Engineer: The site on the RNA-binding protein YhbY from a Marinimicrobia bacterium mixes greasy side chains with acids and bases. How does a nanobody cover the former without stranding charges away from water?

The target is MNLTSKQRKFLKSKAHHLKPKVLIGKNNISEGVISSIDDSLNTNELIKVRFHEGKVTEDRKKMLADSLKCQVVGCIGKILILFRQNQDKDKQKIKI

The starting nanobody is EVQLVESGGGLVQAGGSLRLSCVASGIDEKTRLTAWYRQPPGNERDWVATIVGSYKIYADSVKGRFTVSRDNAKNTLYLQMNSLEPEDTATYYCWDLSRGIWGQGTLVTVSS

This is the structural model for those sequences.
């Protein structure tokens, strides 16, 4: 699913005051980190993830988006904004 | 210097199977082979599968047909491809999460 420019701006606005839910530490992305991001996306749909070290390259963004089947809303420094809307409309928290 | 070497590609008839391997070679330490991508002729590189620990996730187009696995002792990533279709024709690349590097690829051609 591709976000439109309008949807992306909306999600960035909603994410503005969020604090990072998941910290990706020095040892790259682990199974535990993947599970934490998945759980957080299931609960909140829109989250921030903070990288402690390493460059947040397009390849890393793509790998996370592919593996977690989510959308990258934006990246500010080492903070990545991720969105995955719940498939069940009755459970959706963020309407786009 | 670390090099990633994919192998196991070749020409196969539709319905056939292939097993791809990706081995990290060189004098360096922590290579984390985590994903397979593929590039069909004239197209962009597409994600195929990811493995991190016991976590395995597949692209919808290959789910049920492909299996990713990893031998940590040999620092080798595998992709078992079954029920191959002409649409699976592509150069397959492995990806090293720790270094953000790609291998040179191995060509898989699936003919009808």
């Amino acid at each position: 699913m591709n976000l439109t420019s309008k949807q992306r701006k909306f999600l960035k606005s909603k994410a503005h005051h969020l604090k990072p839910k998941v910290l990706i530490g020095k040892n790259n992305i682990s199974e535990g980190v993947i599970s934490s991001i998945d759980d957080s996306l299931n609960t909140n749909e829109l989250i921030k993830v903070r990288f402690h070290e390493g460059k947040v390259t397009e390849d890393r963004k793509k790998m996370l988006a592919d593996s977690l089947k989510c959308q990258v809303v934006g990246c500010i420094g080492k903070i990545l904004i991720l969105f995955r809307q719940n498939q069940d409309k009755d459970k959706q928290k963020i309407k786009i | 210097e670390v090099q990633l070497v994919e192998s196991g590609g070749g020409l196969v008839q539709a319905g056939g199977s292939l097993r791809l391997s990706c081995v990290a070679s060189g004098i360096d330490e922590k290579t984390r082979l985590t994903a397979w991508y593929r590039q069909p002729p004239g197209n962009e590189r597409d994600w195929v599968a990811t493995i991190v620990g016991s976590y395995k996730i597949y692209a919808d187009s290959v789910k049920g047909r492909f299996t990713v696995s990893r031998d940590n002792a040999k620092n080798t990533l595998y992709l078992q491809m079954n029920s191959l279709e002409p649409e699976d024709t592509a150069t397959y690349y492995c990806w090293d999460l720790s270094r953000g590097i790609w291998g040179q690829g191995t060509l898989v051609t699936v003919s009808s």

Analyst: Every structure and outcome here comes from prediction, with no binding ever measured. Numbering runs sequentially along each chain, not by an antibody scheme. Changed residues are the nanobody's, and their partners are the target's. Each mutant faces the reference, the best design so far.

Engineer: Take lysine in place of Arg32, which grazes Asn27, and leucine in place of Thr50, which hydrogen-bonds to Ser67. How would you categorise the pair?

Analyst: Strongly affinity-reducing, by prediction. No reliable binding pose emerges. Leucine cannot make threonine's hydrogen bond, but either change could be responsible.

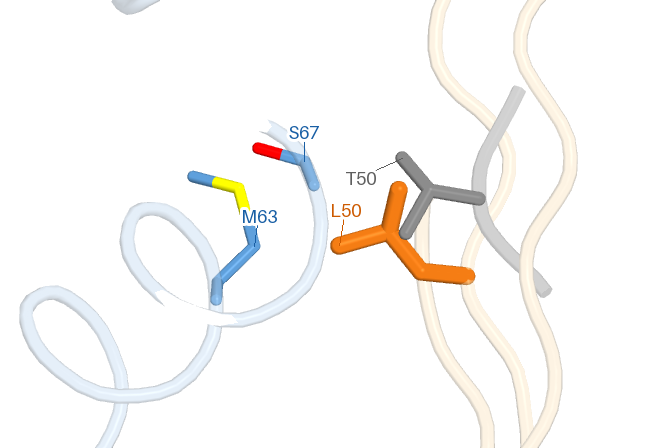
Leucine in place of Thr50 near Met63 and Ser67, with the old side chain gray, the new orange and target residues blue. In every panel, a dashed line is a polar contact in that particular model; the text counts only contacts that most of the models share.

Engineer: In CDR2, Ser54 hydrogen-bonds to Glu31, while Tyr55 lies against Glu31 and Ile34 and bonds to Ser67's backbone. Stronger or weaker with leucine and asparagine, respectively?

Analyst: Much weaker, the prediction says, with no trustworthy pose. Losing serine's hydroxyl may matter, though the changes aren't separated.

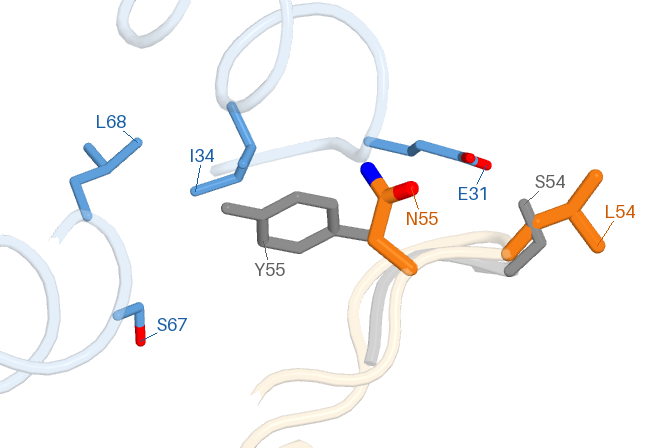
Leucine 54 and asparagine 55, laid onto the earlier pose, near Glu31, Ile34 and Ser67.

Engineer: Next, aspartate in place of Gly53, which brushes Glu31, and lysine in place of Trp95, which rests on Asp59 and Arg60. Up, down or flat?

Analyst: Predicted binding is far down, and the pose is uncertain. Each change plausibly puts a charge near one of the same sign.

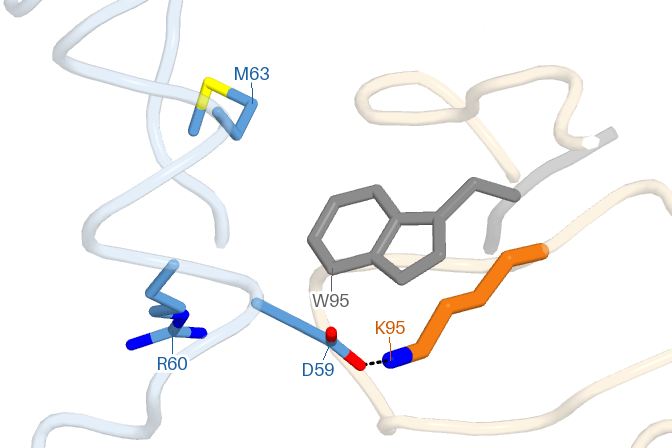
Lysine in place of Trp95, with Asp59, Arg60 and Met63.

Engineer: Would I regret ordering valine in place of Tyr55, that ring on Glu31 and Ile34, with aspartate in place of Gly100, which skims Asp59?

Analyst: No, modelled binding improves, and this becomes the reference. Valine touches only Glu31, while Asp100 hydrogen-bonds to Thr57. That bond may outweigh having Asp59's negative charge nearby, but neither change is isolated.

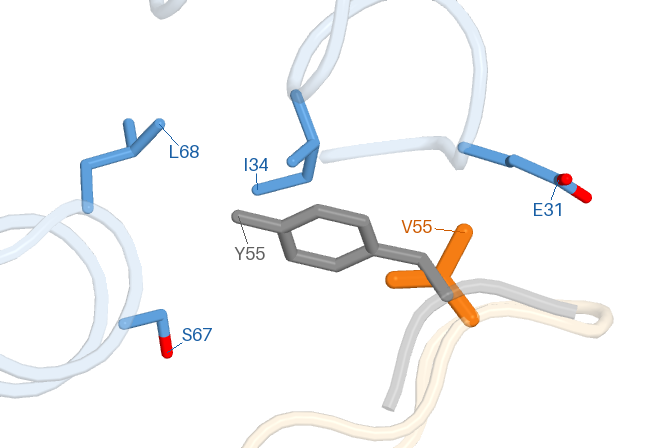
Valine in place of Tyr55, with Glu31, Ile34 and Ser67.

Engineer: Arg99 in CDR3 hardly meets Arg60. Is isoleucine there a gain or a loss?

Analyst: A predicted gain, and it carries forward. Isoleucine makes just as little contact, so its own packing doesn't explain this. Elsewhere, the nanobody's Arg32 gains bonds to the backbone of Asn27 and Ile29.

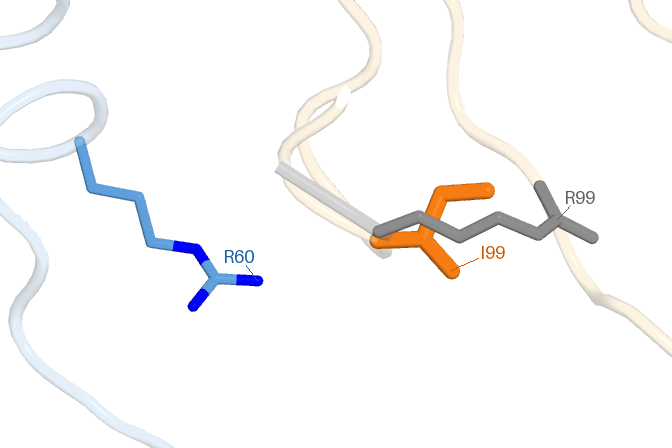
Isoleucine in place of Arg99, beside Arg60.

Engineer: How do you class threonine in place of Val52, which sits against Ser30 and Glu31?

Analyst: Affinity-reducing in the model. Threonine bonds to the backbone of Ile29 and Glu31, but the nanobody's Arg32 and Asp100 each lose a hydrogen bond. The new bonds may not repay those losses and the cost of taking a hydroxyl out of water.

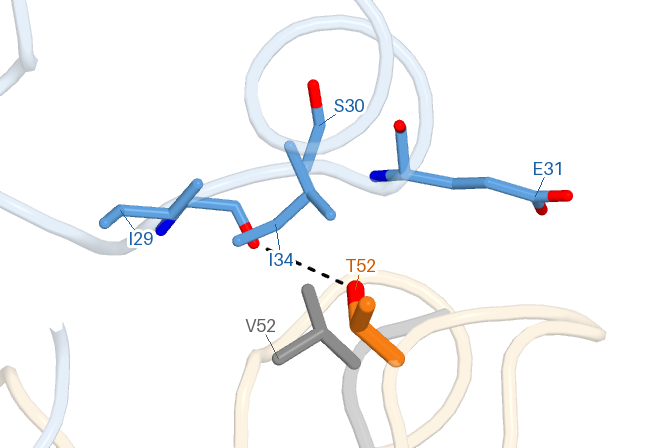
Threonine in place of Val52, with Ile29, Glu31 and Ile34.

Engineer: Val55 touches only Glu31. Is tryptophan there stronger or weaker?

Analyst: Neither; it is predicted about on par. The ring reaches Ile34 and Ser67 too, but the nanobody's Arg32 loses its backbone bonds, perhaps cancelling the benefit.

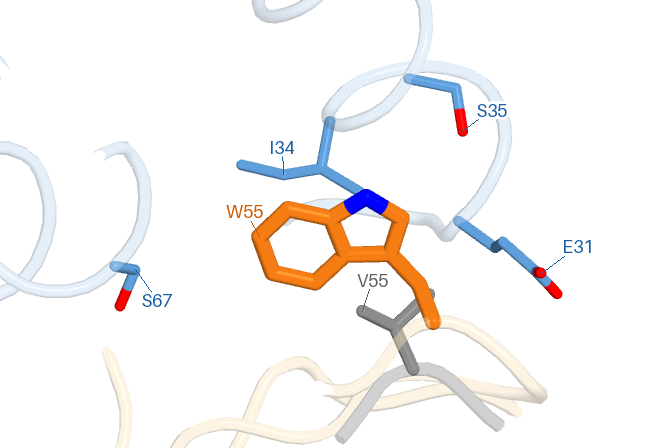
Tryptophan in place of Val55, with Glu31, Ile34 and Ser67.

Engineer: And that same tryptophan plus glutamate in place of Ile99, which grazes Arg60? Which way does binding move?

Analyst: It stays flat in the prediction. Tryptophan covers the same residues, and glutamate forms no salt bridge with Arg60. Opposite charges presumably need suitable geometry to help.

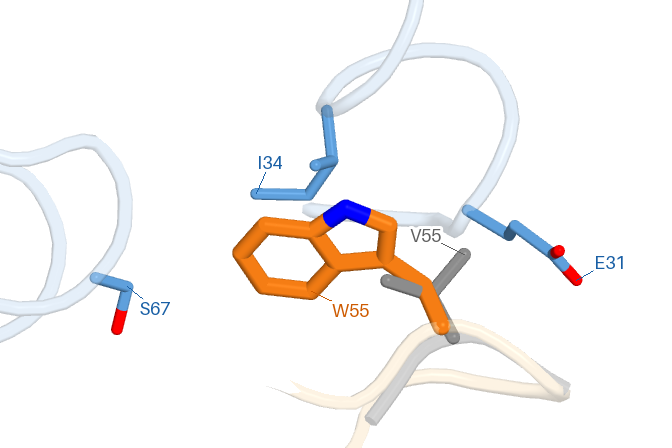
Tryptophan in place of Val55, against Glu31, Ile34 and Ser67.

Engineer: Ser54 bonds to Glu31, and Asp100 to Thr57. Would I regret phenylalanine at 54 with isoleucine at 100?

Analyst: Probably; computed binding gets much worse. Phenylalanine scarcely reaches Glu31, and isoleucine finds no stable partner. Giving up hydrogen bonds in both loops is the likely cost.

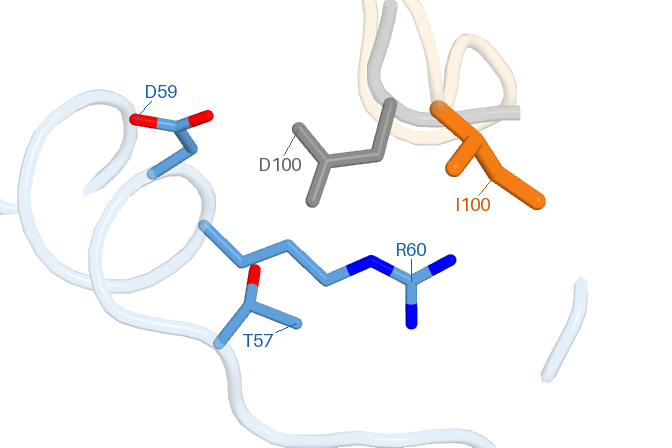
Isoleucine in place of Asp100, near Thr57, Asp59 and Arg60.

Engineer: Gain or loss from phenylalanine in place of Trp95, now on Asp59, Arg60 and Met63, with leucine in place of Ile99, at the fringe of Arg60?

Analyst: Seemingly a wash, as modelled. Phenylalanine keeps those partners, and leucine makes no lasting contact. A smaller aromatic ring appears sufficient at 95.

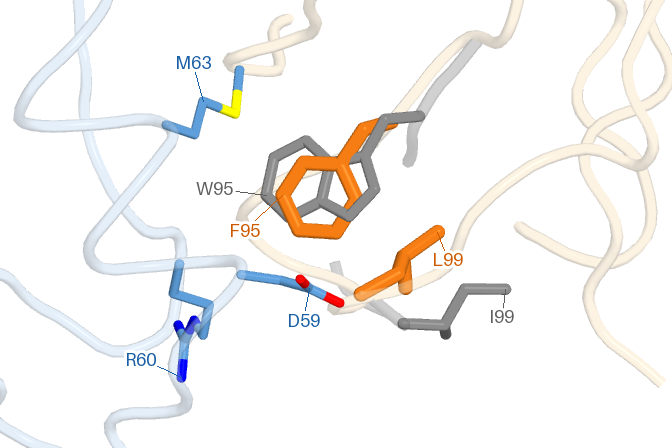
Phenylalanine 95 and leucine 99, with Asp59, Arg60 and Met63.

Engineer: Categorise tryptophan in place of both Val55, on Glu31, and Leu97, which contacts Ile29 and Arg60.

Analyst: Predicted to be affinity-enhancing, so both changes enter the reference. Trp55 again adds Ile34 and Ser67. Trp97 keeps leucine's contacts, including a backbone bond to Arg60, and extends to Asn28, Phe51, Met63 and Leu64. Since Trp55 alone is neutral, the gain probably comes from Trp97 filling this largely hydrophobic pocket.

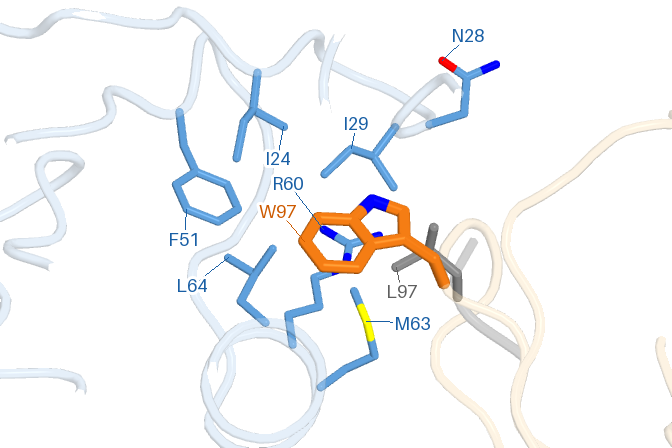
Tryptophan in place of Leu97, among Ile29, Phe51, Arg60, Met63 and Leu64.

Engineer: Stronger or weaker with tyrosine in place of Trp55, on Glu31, Ile34 and Ser67, and glutamine in place of Asp100, bonded to Thr57?

Analyst: About level, by prediction. Tyrosine covers Glu31 and Ile34 and bonds to Ser67's backbone, while glutamine bonds to Thr57 and Arg60. Position 100 seems not to require a charge.

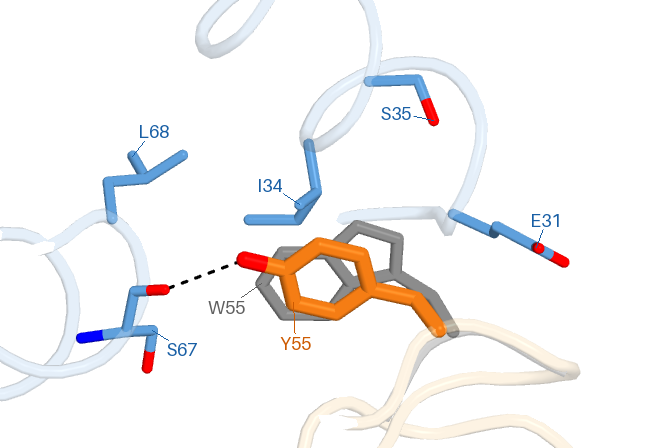
Tyrosine in place of Trp55, with Glu31, Ile34 and Ser67.

Engineer: Now phenylalanine in place of Trp97, in that pocket, and lysine in place of Ser98, bonded to Asn27's backbone. Up, down or flat?

Analyst: Flat, as computed. Phenylalanine keeps most pocket contacts and adds Ile24 and Asn27, while lysine bonds to Arg60 through its backbone. Either ring apparently fills the space.

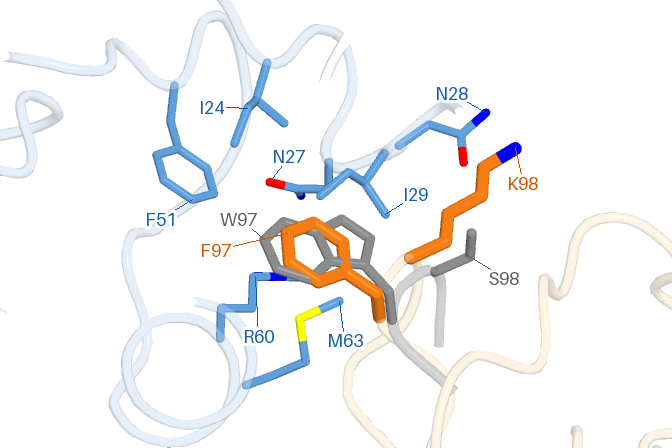
Phenylalanine 97 and lysine 98, with Ile24, Asn27, Ile29, Phe51 and Arg60.

Engineer: Would I regret tyrosine in place of Val52, currently against Ser30, Glu31 and Ile34, with glutamate in place of the pocket's Trp97?

Analyst: Probably; predicted binding falls sharply. Tyrosine contacts Ile29 and Ile34. Glutamate forms a salt bridge with Arg60 but leaves Phe51, Met63 and Leu64. That looks a poor trade, although tyrosine's bulk may also hurt.

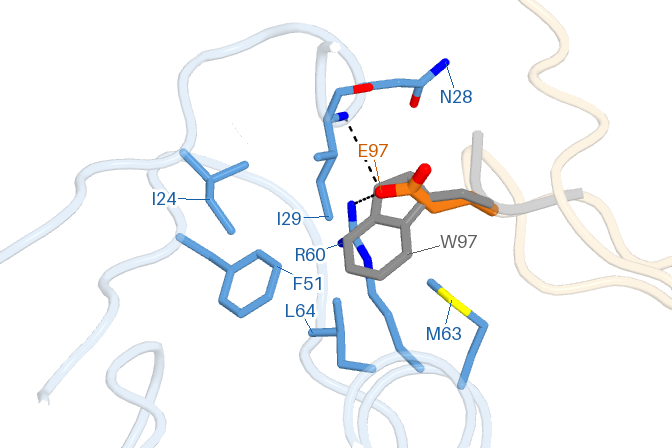
Glutamate in place of Trp97, with Ile29, Phe51, Arg60 and Leu64.

Engineer: What about arginine in place of that same Val52, with glutamate in place of Asp100, Thr57's partner? Gain or loss?

Analyst: A large predicted loss. Arginine retains only Ile34, and glutamate swaps Thr57 for a salt bridge with Arg60. Either could be at fault, though every replacement tried at 52 is more polar than valine and belongs to a poorer mutant.

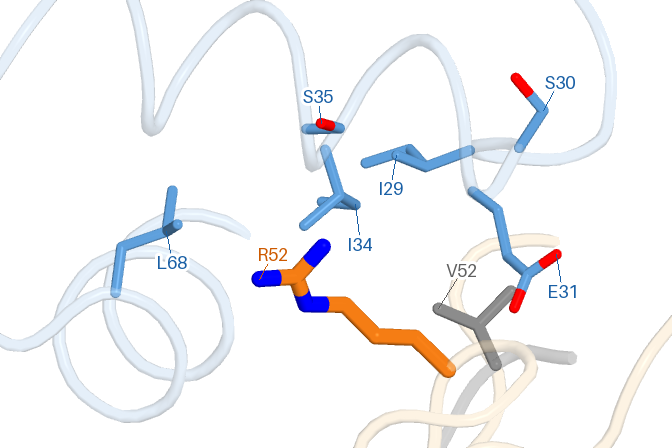
Arginine in place of Val52, near Ser30, Glu31 and Ile34.

Engineer: Ile57 in CDR2 lies against Ser67 and Lys69, and Ile99 now has no steady partner. How do you class arginine in place of each?

Analyst: Affinity-enhancing in the prediction, making this the reference. Arg57 forms a salt bridge with Asp38, while Arg99 only skims Arg60 and the framework loses some contact with Lys69. The bridge is a plausible cause, though it isn't tested alone.

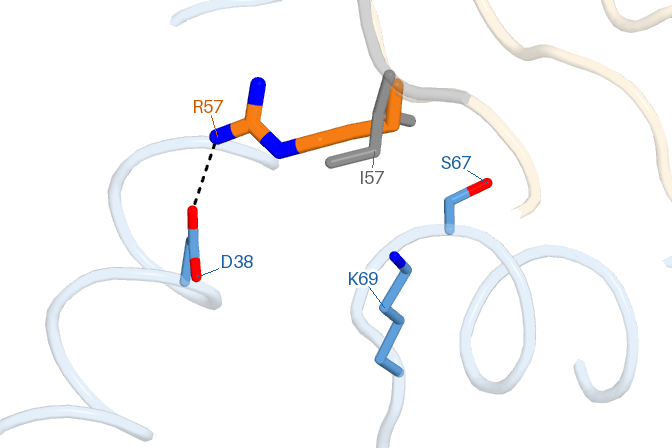
Arginine in place of Ile57, with Asp38, Ser67 and Lys69.

Engineer: Ser98 now bonds through its backbone to Arg60, which Arg99 brushes. Stronger or weaker with threonine at 98 and glutamine at 99?

Analyst: Neither, in the model. Threonine keeps the backbone bond, and glutamine has no consistent contact. These side chains seem to contribute little directly.

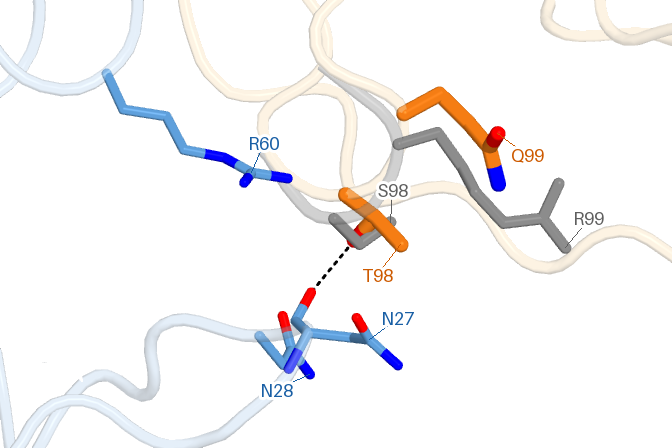
Threonine 98 and glutamine 99, near Asn27, Asn28 and Arg60.

Engineer: Which design comes out best?

Analyst: The one carrying Trp55, Arg57, Trp97 and Asp100, with position 99 back to its original arginine. It is predicted to bind far better than the start, with a confidently modelled interface.

Its sequence is EVQLVESGGGLVQAGGSLRLSCVASGIDEKTRLTAWYRQPPGNERDWVATIVGSWKRYADSVKGRFTVSRDNAKNTLYLQMNSLEPEDTATYYCWDWSRDIWGQGTLVTVSS

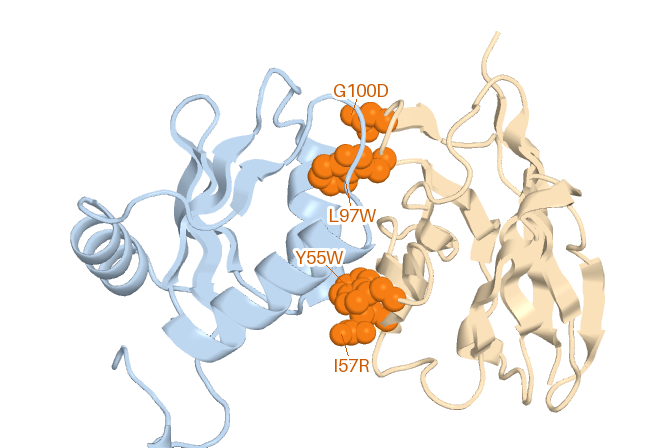
The final complex, target pale blue and nanobody pale orange, with side chains that differ from the start as orange spheres.

Engineer: So what does this target want from a binder?

Analyst: The predictions favor an aromatic ring at nanobody position 97, against the target's Ile29, Phe51, Met63 and Leu64, and another at 95, across Asp59, Arg60 and Met63. Around these, they favor well-placed polar groups: Thr50 to Ser67, Ser54 to Glu31, Arg57 to Asp38, and aspartate or glutamine at 100 to Thr57. Position 52 seems best left as valine, while 55 accepts valine, tyrosine or tryptophan, and 98 and 99 are fairly tolerant. The framework's Tyr37, Trp47, Asp60 and Trp102, never varied, also hold the target along Asp59 to Lys69.

They disfavor mutants that put charges at 95 or 97, add polarity or bulk at 52, or replace hydrogen-bonding side chains at 50, 54 or 100 with greasy ones. Most of those warnings come from paired changes, so individual blame remains uncertain.